# Designing a minibinder against the head-closure protein

Target, the head-closure protein: MSKTRQEFEELTELFNEFDIGQDPGENFTFSNPGGDWSPSNPNPTQETKQGRALVRYFSSREVQGAVQTGDASLLVRNDEYEGFTFSQNTTAVDDLGQYWSVIGVDRPPKYIVTMLHVRPL

Starting minibinder: SEKLKEAIKEFLEEYAKKKGLDVEEFIEKTLEQIEDEFDDIEEMLVPQGRKSYFVIVDVDDLPYLLKIKYDKDKDEYKAKMALLVLEDDN

Co-folded model of the target and the binder:
């Protein structure tokens, strides 16, 4: 087994130690809008993906500038959301019934996670 | 605040030993990035009742996820840490 594969497995095991999805509000359904209506797309449907995320609400010190009260940062594993693209058009509902709008996406190179800035709807 | 700091230091020591890192250096570099946040973290976890808090810290150009939980039944803080990148060394 190559060194890169061993490190990937260790990172996956370490990431799983966070028990993501066991706390309330850590299970999400994300939705992207469907395409525009056209003769070749007569019934546009939303693209959805269910998955887990860690949630961090911003502190009162952080609420300034582009960050508003109630905003949160979500951390998602990239391998859980293969084939789904997060964007500023993405919305979500969590398992507590809170609706969110994605207003920022940060996916640095080489990271195995994506950070989302979300705002309550 | 002192209870949270001590719990985080104890966790970082165990984590650094497990990973073969320089223990004192790892603790110092990690705490430098989060010590100003300890009051905010305590406010979120205890009086506001949030289940957990996470932050990303960079130590020696490697990003780590640090997650902090408060166990209200035991009046204890717990932490977990994970490296957020795959090292590309071959």
């Amino acid at each position: 087994m190559s060194k890169t594969r061993q490190e990937f497995e260790e990172l996956t095991e370490l990431f799983n130690e966070f028990d993501i999805g066991q706390d309330p509000g850590e299970n999400f359904t994300f939705s992207n809008p469907g395409g525009d209506w056209s003769p070749s797309n007569p019934n546009p449907t939303q693209e959805t993906k269910q998955g887990r995320a860690l949630v961090r609400y911003f502190s009162s010190r952080e609420v300034q500038g582009a960050v508003q009260t109630g905003d949160a940062s979500l951390l998602v594993r990239n391998d859980e959301y293969e084939g789904f693209t997060f964007s500023q058009n993405t919305t979500a509902v969590d398992d507590l019934g809170q609706y969110w709008s994605v207003i920022g996406v940060d996916r640095p190179p080489k990271y195995i996670v994506t950070m989302l800035h979300v705002r309550p709807l | 605040s002192e209870k949270l700091k001590e719990a985080i230091k104890e966790f970082l020591e165990e984590y650094a030993k497990k990973k073969g890192l320089d223990v004192e250096e790892f603790i110092e570099k990690t705490l430098e990035q989060i010590e100003d946040e300890f009051d905010d973290i305590e406010e979120m976890l205890v009086p506001q009742g949030r289940k957990s808090y996470f932050v990303i810290v960079d130590v020696d150009d490697l990003p780590y996820l640090l997650k902090i939980k408060y166990d209200k039944d035991k009046d204890e803080y717990k932490a977990k840490m994970a490296l957020l990148v795959l090292e590309d060394d071959n």

The structures and binding changes described here all come from computation, and none has been measured.

## The second helix and its neighbors

Round 1 makes the mutation Ile34Val in the binder's second helix, and the design comes out ahead in the prediction. Neither side chain keeps up any contact with the target, so the interface does not explain the gain. The Val34 design becomes the current lead.

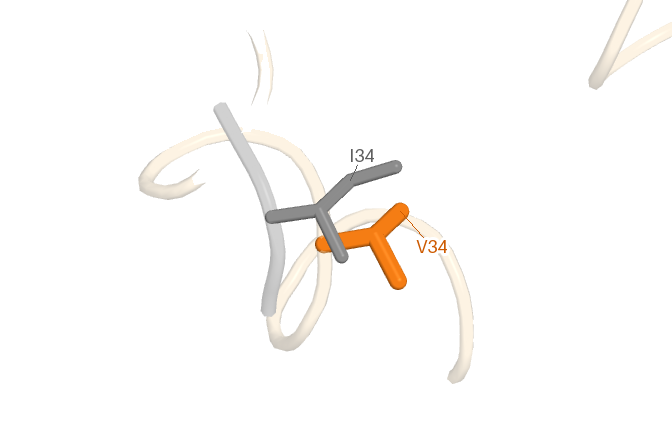
Ile34Val, with the old side chain gray and the new one orange; target residues are blue in the close-ups, but none is near enough to appear here. The close-ups each come from a single predicted structure, whose polar contacts are dashed; only those that persist from model to model count as bonds in the text.

Round 2 pairs Asp39Glu with Val85Thr and also comes out ahead in the prediction. Position 39, in the second helix, stays clear of the target. In the binder's tail loop, Val85 lies against target Lys110 and Tyr111, while the more polar threonine keeps only Tyr111. A hydrogen bond from the binder's Asp36 backbone to target Arg61, present at the start, reappears. Neither mutation can be credited alone, and both join the current lead.

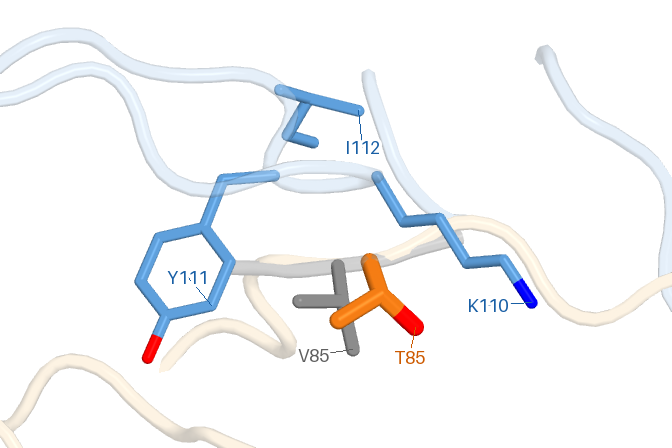
Val85Thr beside target Lys110, Tyr111 and Ile112.

With Glu39Leu and Leu65Ile, round 3 lands far behind the current lead in the prediction. Leu39 only grazes target Arg61, and the binder's Asp36 loses its bond to that residue. On the second strand, Leu65 rests against target Leu14 and Leu75, whereas isoleucine merely brushes these and target Leu54. Branching closer to the backbone may fit this hydrophobic patch less well. Both mutations are dropped.

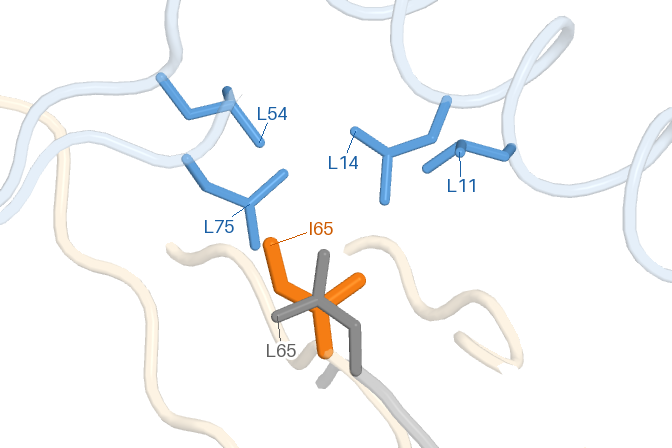
Leu65Ile with target Leu11, Leu14, Leu54 and Leu75.

Round 4 tries Glu39Tyr with Lys51Val, and the prediction puts it behind. Tyr39 finds no partner on the target. Lys51, in the loop before the binder's first strand, lies against target Asp23, a contact the short, uncharged valine gives up. The binder also shifts, and its Tyr15 loses a hydrogen bond to target Glu10. Removing a positive charge beside an acidic loop may contribute.

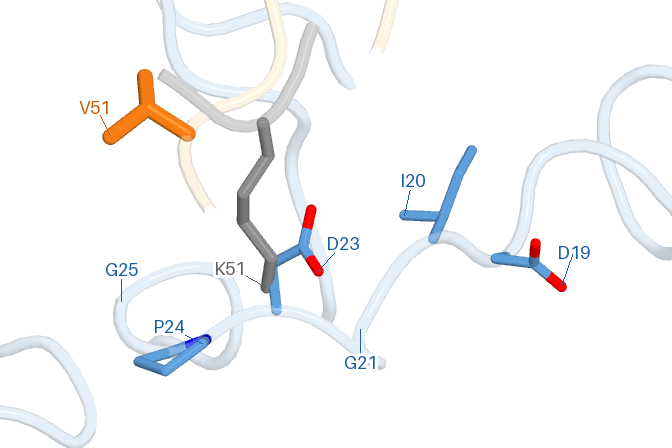
Lys51Val near the target loop that includes Asp19, Asp23 and Pro24.

Lys19Glu and Asp40Ser, in round 5, come out about level in the prediction. In the first helix, Glu19 forfeits the lysine's salt bridge to target Glu10. In the second, Ser40 keeps the aspartate's hydrogen bond to target Ser59 and loses its salt bridge to target Arg61, but also removes a negative charge near target Glu62. The binder shifts, and gains and losses may cancel. The current lead stays unchanged.

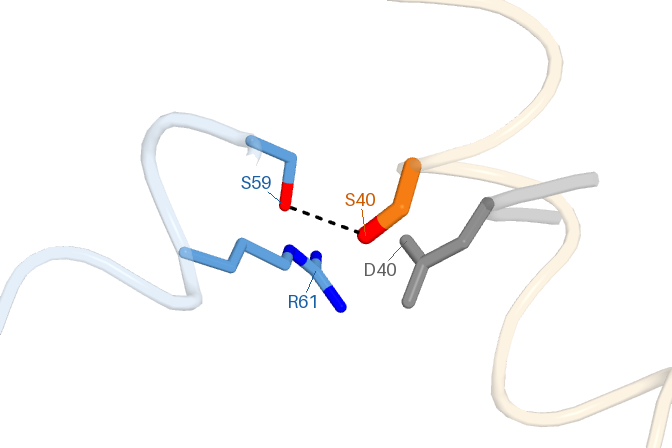
Asp40Ser with target Ser59 and Arg61.

Round 6 changes only Glu43Gln and falls behind in the prediction. This second-helix glutamate just reaches target Ser60, and glutamine makes no lasting contact. So faint a contact explains little, though the negative charge may suit a site near target Arg61.

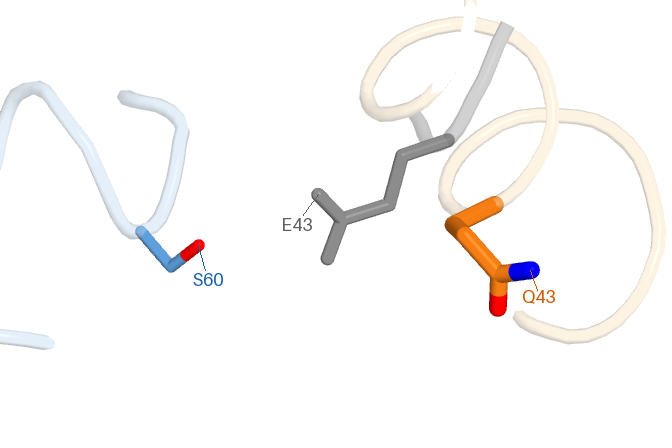
Glu43Gln beside target Ser60.

The single mutation in round 7 is Glu39Val, which comes out behind in the prediction. Neither residue engages the target. Elsewhere, the binder's Lys69 gains a salt bridge to target Asp19, while its Tyr15, Phe54 and Leu84 lose contacts with target Glu10, Ser73 and Tyr111, respectively. The effect of position 39 appears to be indirect.

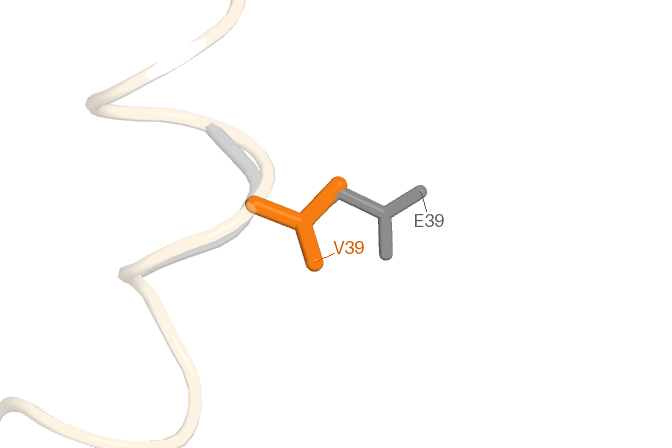
Glu39Val, with the old binder laid onto the new pose and no target residue close enough to draw.

## The binder's strands and adjoining loops

Round 8 combines Phe54Gln with Lys69His and trails the current lead in the prediction. The binder's Phe54, on the first strand, spreads across target Leu54, Val55, Arg56, Ser73 and Leu75. Glutamine keeps Leu54 and hydrogen-bonds to the Val55 backbone, but leaves the rest. On the second strand, His69 trades the lysine's contact with target Glu17 for a glancing one with target Ile20. The binder's Asp40 and Met44 also let go of target Ser59. Lost aromatic packing is a plausible cause, though it is not isolated.

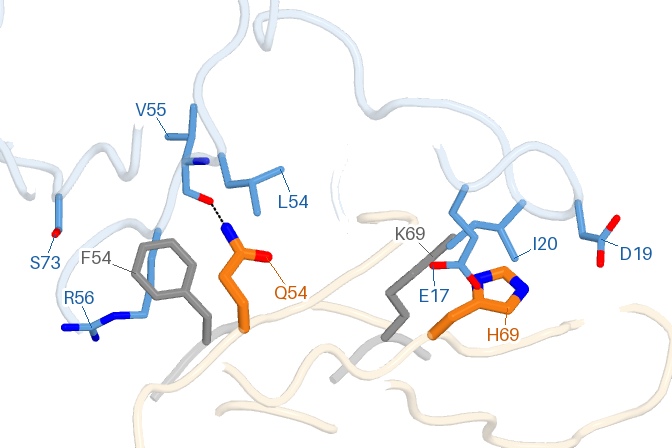
Phe54Gln and Lys69His with target Glu17, Ile20, Leu54, Val55 and Arg56.

The prediction places round 9, Glu39Asp with Ala82Ile, behind. Position 39 again touches nothing on the target. On the third strand, the small Ala82 sits against Glu10 and Leu11 of the target's helix, while isoleucine meets target Leu14 and Phe18 instead. The binder's Leu65 and Lys67 likewise leave Leu14 for Phe18, suggesting that the added bulk displaces the sheet.

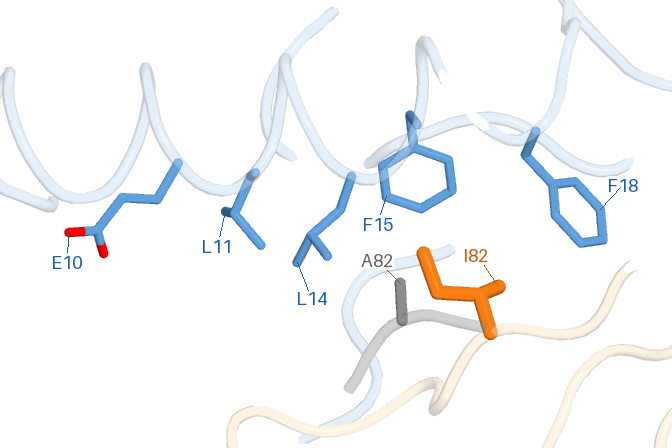
Ala82Ile among target Glu10, Leu11, Leu14, Phe15 and Phe18.

Round 10 introduces Met44Phe and Thr85Trp, and comes out far behind in the prediction. From the second helix, the flexible Met44 lies against target Tyr57 and Ser59, and the stiffer phenylalanine holds neither. Trp85 keeps target Tyr111 and adds Lys110, but the binder's Tyr53 loses its hydrogen bond to target Arg56. The direct losses point toward position 44, although either large ring could be responsible.

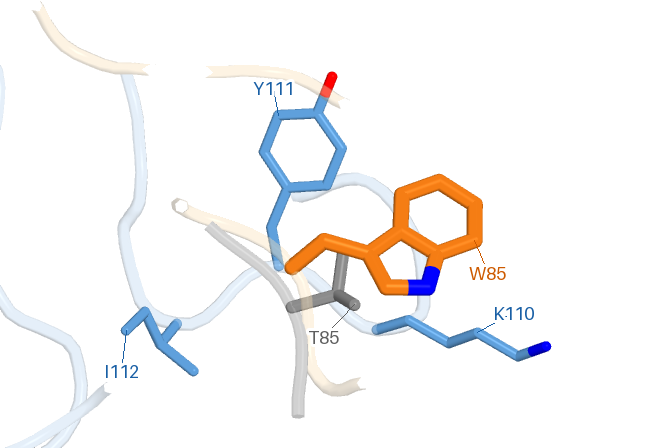
Thr85Trp with target Lys110, Tyr111 and Ile112.

Lys51Leu and Phe54Arg leave round 11 behind in the prediction. Leu51 still touches target Asp23, without the lysine's complementary charge. Arg54 forms salt bridges with target Asp23 and Glu26, keeps target Leu54 and bonds to the Val55 backbone, but abandons target Arg56, Ser73 and Leu75. The binder's Tyr53 also comes off Arg56. The new charge pairs apparently cannot repay what the two mutations give up.

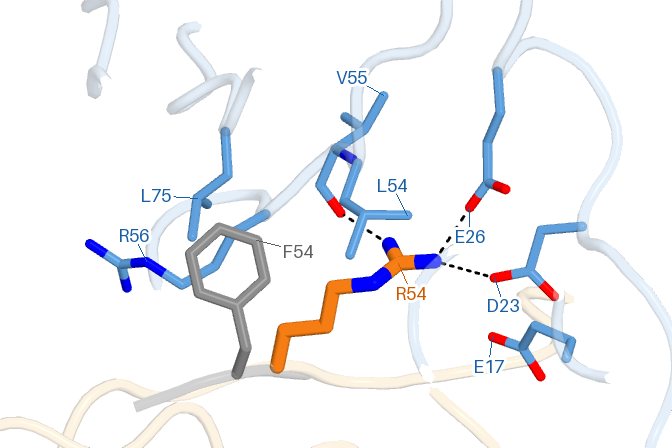
Phe54Arg with target Asp23, Glu26, Leu54, Val55, Arg56 and Leu75.

Round 12 tests Arg50Phe alone, and it comes out behind in the prediction. Both side chains at this loop position rest on target Tyr57, so the contacts do not account for the difference. One possibility is that arginine's charge suits the nearby target Asp23.

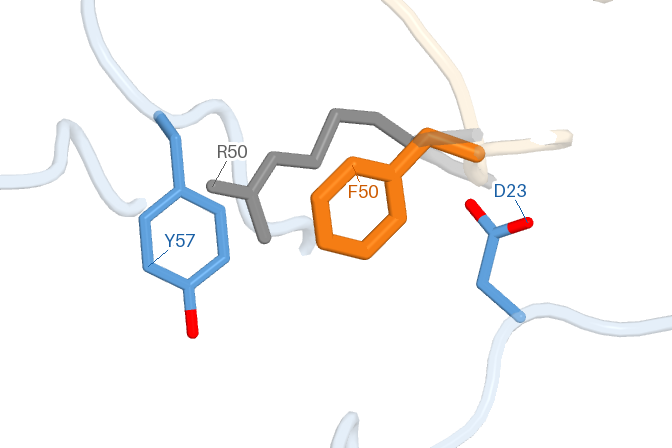
Arg50Phe with target Asp23 and Tyr57.

In round 13, Asp40Glu and Met81Trp put the design far behind in the prediction. The longer Glu40 still touches target Ser59 but loses both the hydrogen bond to it and the salt bridge to target Arg61. On the third strand, Trp81 exchanges faint contacts with target Glu10 and Leu14 for an equally faint one with Phe18. Since serine in round 5 keeps the Ser59 bond, a short side chain may matter more than charge at position 40, though neither round tests it alone.

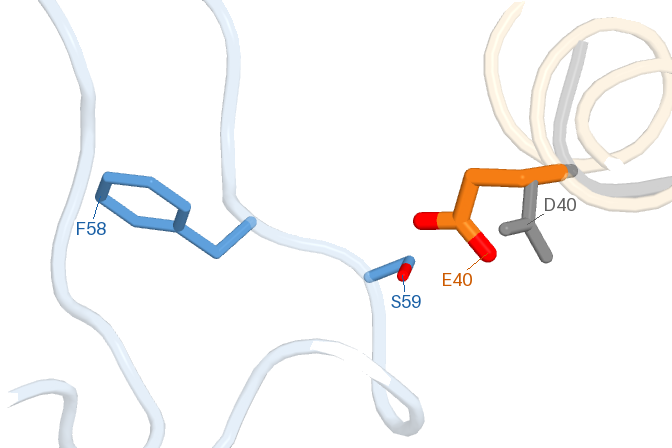
Asp40Glu near target Phe58 and Ser59, with the old binder laid onto the new pose.

Round 14 brings together Arg50Glu and Lys80Ser, and the predicted result is far behind. Glu50 leaves target Tyr57 and brushes target Asp23, a like charge. On the third strand, Lys80 forms salt bridges with target Glu13 and Glu17. Serine retains a hydrogen bond to Glu17 and touches target Leu14 and Phe18, but cannot pair charges. Both mutations make the binder more negative against an acidic surface, which probably explains the drop.

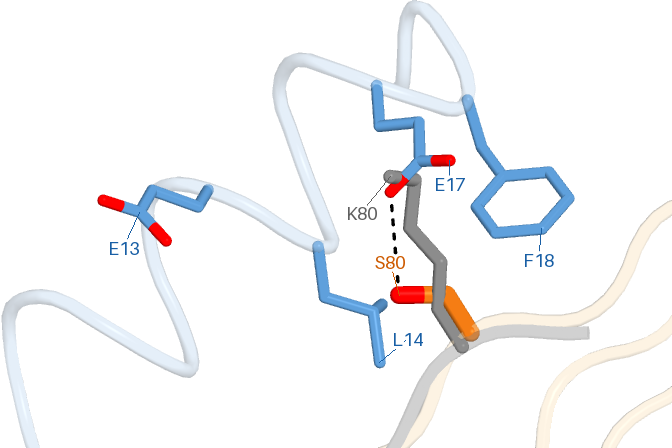
Lys80Ser with target Glu13, Leu14, Glu17 and Phe18.

Phe54Gln returns in round 15, now with Met81Leu, and comes out far behind in the prediction. Leu81 grazes target Glu10 and Leu14 much as methionine does. Gln54 keeps only target Arg56 from the ring's broad footprint, while the binder's Tyr53 loses its hydrogen bond to Arg56 and its Asp40 loses the salt bridge to target Arg61. The contacts make position 54 the likelier cause.

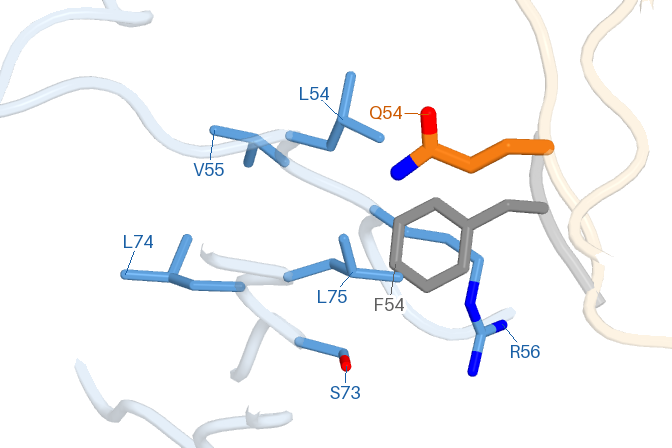
Phe54Gln with target Leu54, Val55, Arg56, Ser73 and Leu75.

## The end of the second helix and the loops

Round 16 makes Gln48Gly, at the end of the second helix, and the prediction puts it far behind. Neither residue has a lasting target contact, yet the binder's Tyr15, Met44 and Phe54 lose contacts with target Glu10, Ser59 and Ser73, respectively. Glycine favors helices poorly and may loosen the segment that positions the following loop and strand.

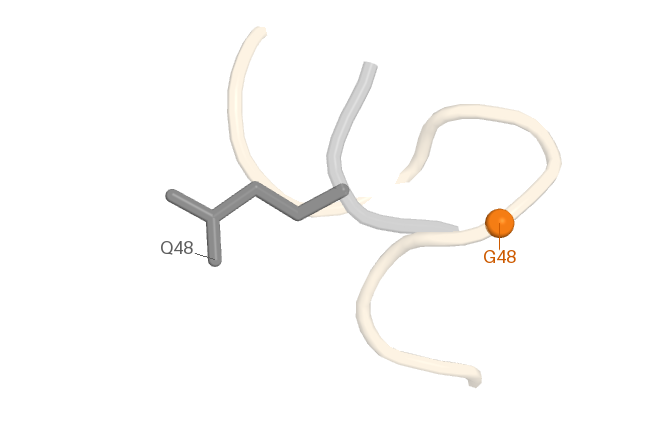
Gln48Gly, with the old binder laid onto the new pose and no target residue within drawing range.

With Gln48Lys and Phe54Trp, round 17 comes out ahead in the prediction. Lysine, which suits a helix, just reaches target Ser60. Trp54 covers target Leu54, Val55, Arg56 and Leu75, giving up Ser73 but making a backbone hydrogen bond to Arg56. The binder's Tyr53 gains a hydrogen bond to target Glu62, while some packing along the second and third strands is lost. A large aromatic ring plausibly suits this partly hydrophobic surface, but the credit belongs to the pair, and both enter the current lead.

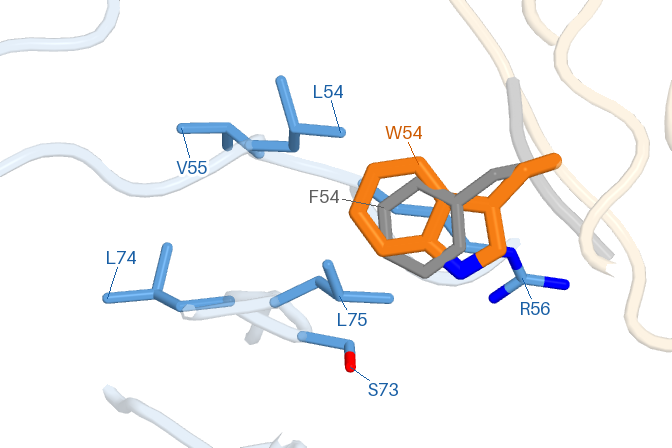
Phe54Trp with target Leu54, Val55, Arg56, Ser73 and Leu75.

Round 18, Arg50Ile with Leu86Glu, falls behind the current lead in the prediction. Arg50 now has a salt bridge to target Asp23, which isoleucine loses while staying on target Tyr57. In the tail loop, Leu86 lies against target Thr4, Glu7 and Ile112, and glutamate keeps only Thr4. An acid is probably ill suited to a spot bordered by another acid and a hydrophobic side chain.

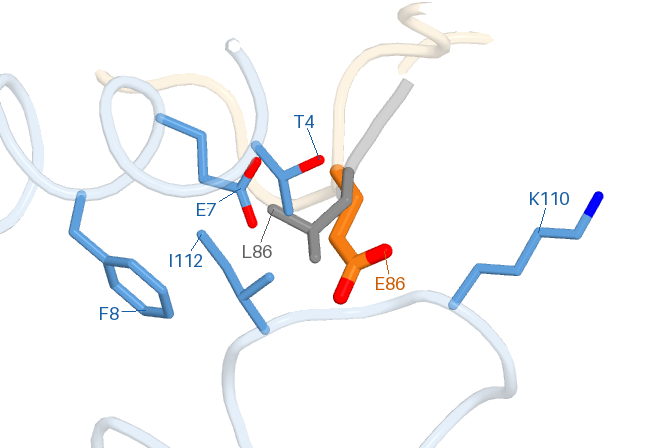
Leu86Glu with target Thr4, Glu7, Phe8, Lys110 and Ile112.

Round 19 makes Arg50Ala alone and comes out behind in the prediction. Alanine reaches neither target Asp23 nor Tyr57, and the binder's neighboring Lys51 loses its backbone hydrogen bond to Asp23. The binder's Lys69 picks up a salt bridge to Asp23, evidently without compensating. Taken with the phenylalanine, glutamate and isoleucine variants, this suggests that position 50 needs both reach and positive charge.

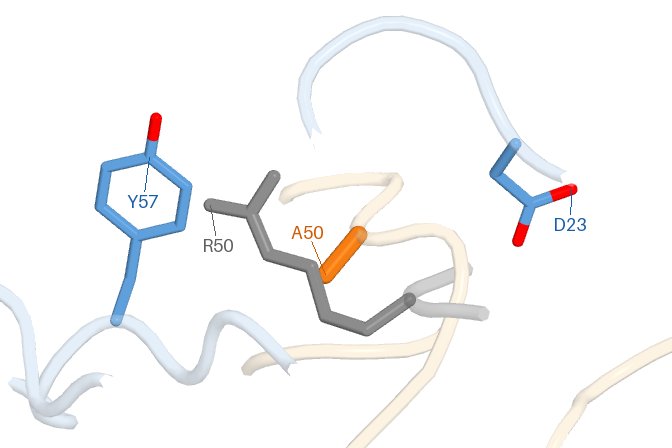
Arg50Ala with target Asp23 and Tyr57.

## What this target wants from a binder

The best design overall is the one from round 17, carrying Ile34Val, Asp39Glu, Gln48Lys, Phe54Trp and Val85Thr. It comes out far ahead of the starting design in the prediction, with a confidently modelled interface.

Final sequence: SEKLKEAIKEFLEEYAKKKGLDVEEFIEKTLEQVEDEFEDIEEMLVPKGRKSYWVIVDVDDLPYLLKIKYDKDKDEYKAKMALLTLEDDN

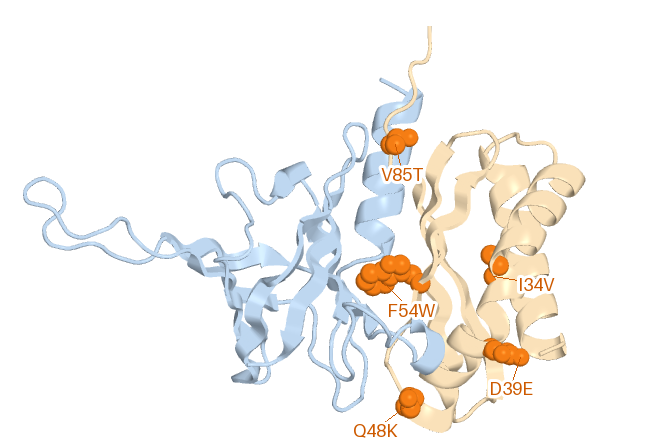
The final complex, with the target pale blue, the binder pale orange and the side chains that differ from the start as orange spheres.

The predictions favor a large aromatic residue at binder position 54, covering target Leu54, Val55, Arg56 and Leu75, with the binder's Tyr53 bonding to target Arg56 and Glu62. They also favor positive side chains facing the target's acidic surface: Arg50 and Lys51 near target Asp23, and Lys67, Lys69 and Lys80 around target Glu17. Of these basic positions, only 50 is tested alone.

Along the binder's second helix, the favored designs have a short hydrogen-bonding residue at 40 for target Ser59, glutamate at 43 for target Ser60, a flexible methionine at 44 for target Tyr57 and Ser59, and a helix-compatible residue at 48. They keep leucine at 65 and a small alanine at 82 against the target's helix. In the tail, the binder's Leu84 pairs backbone to backbone with target Ile112, and its Leu86 packs against that same residue. Val34 and Glu39 are preferred for reasons the contacts do not reveal.

The predictions argue against glycine at 48 and against replacing Arg50 or Glu43. With less certainty, because the mutations come in pairs, they also disfavor glutamine or arginine at 54, bulkier residues at 44 and 82, and acids at 50 and 86. New salt bridges alone are no assurance of better predicted binding when they come at the expense of existing packing.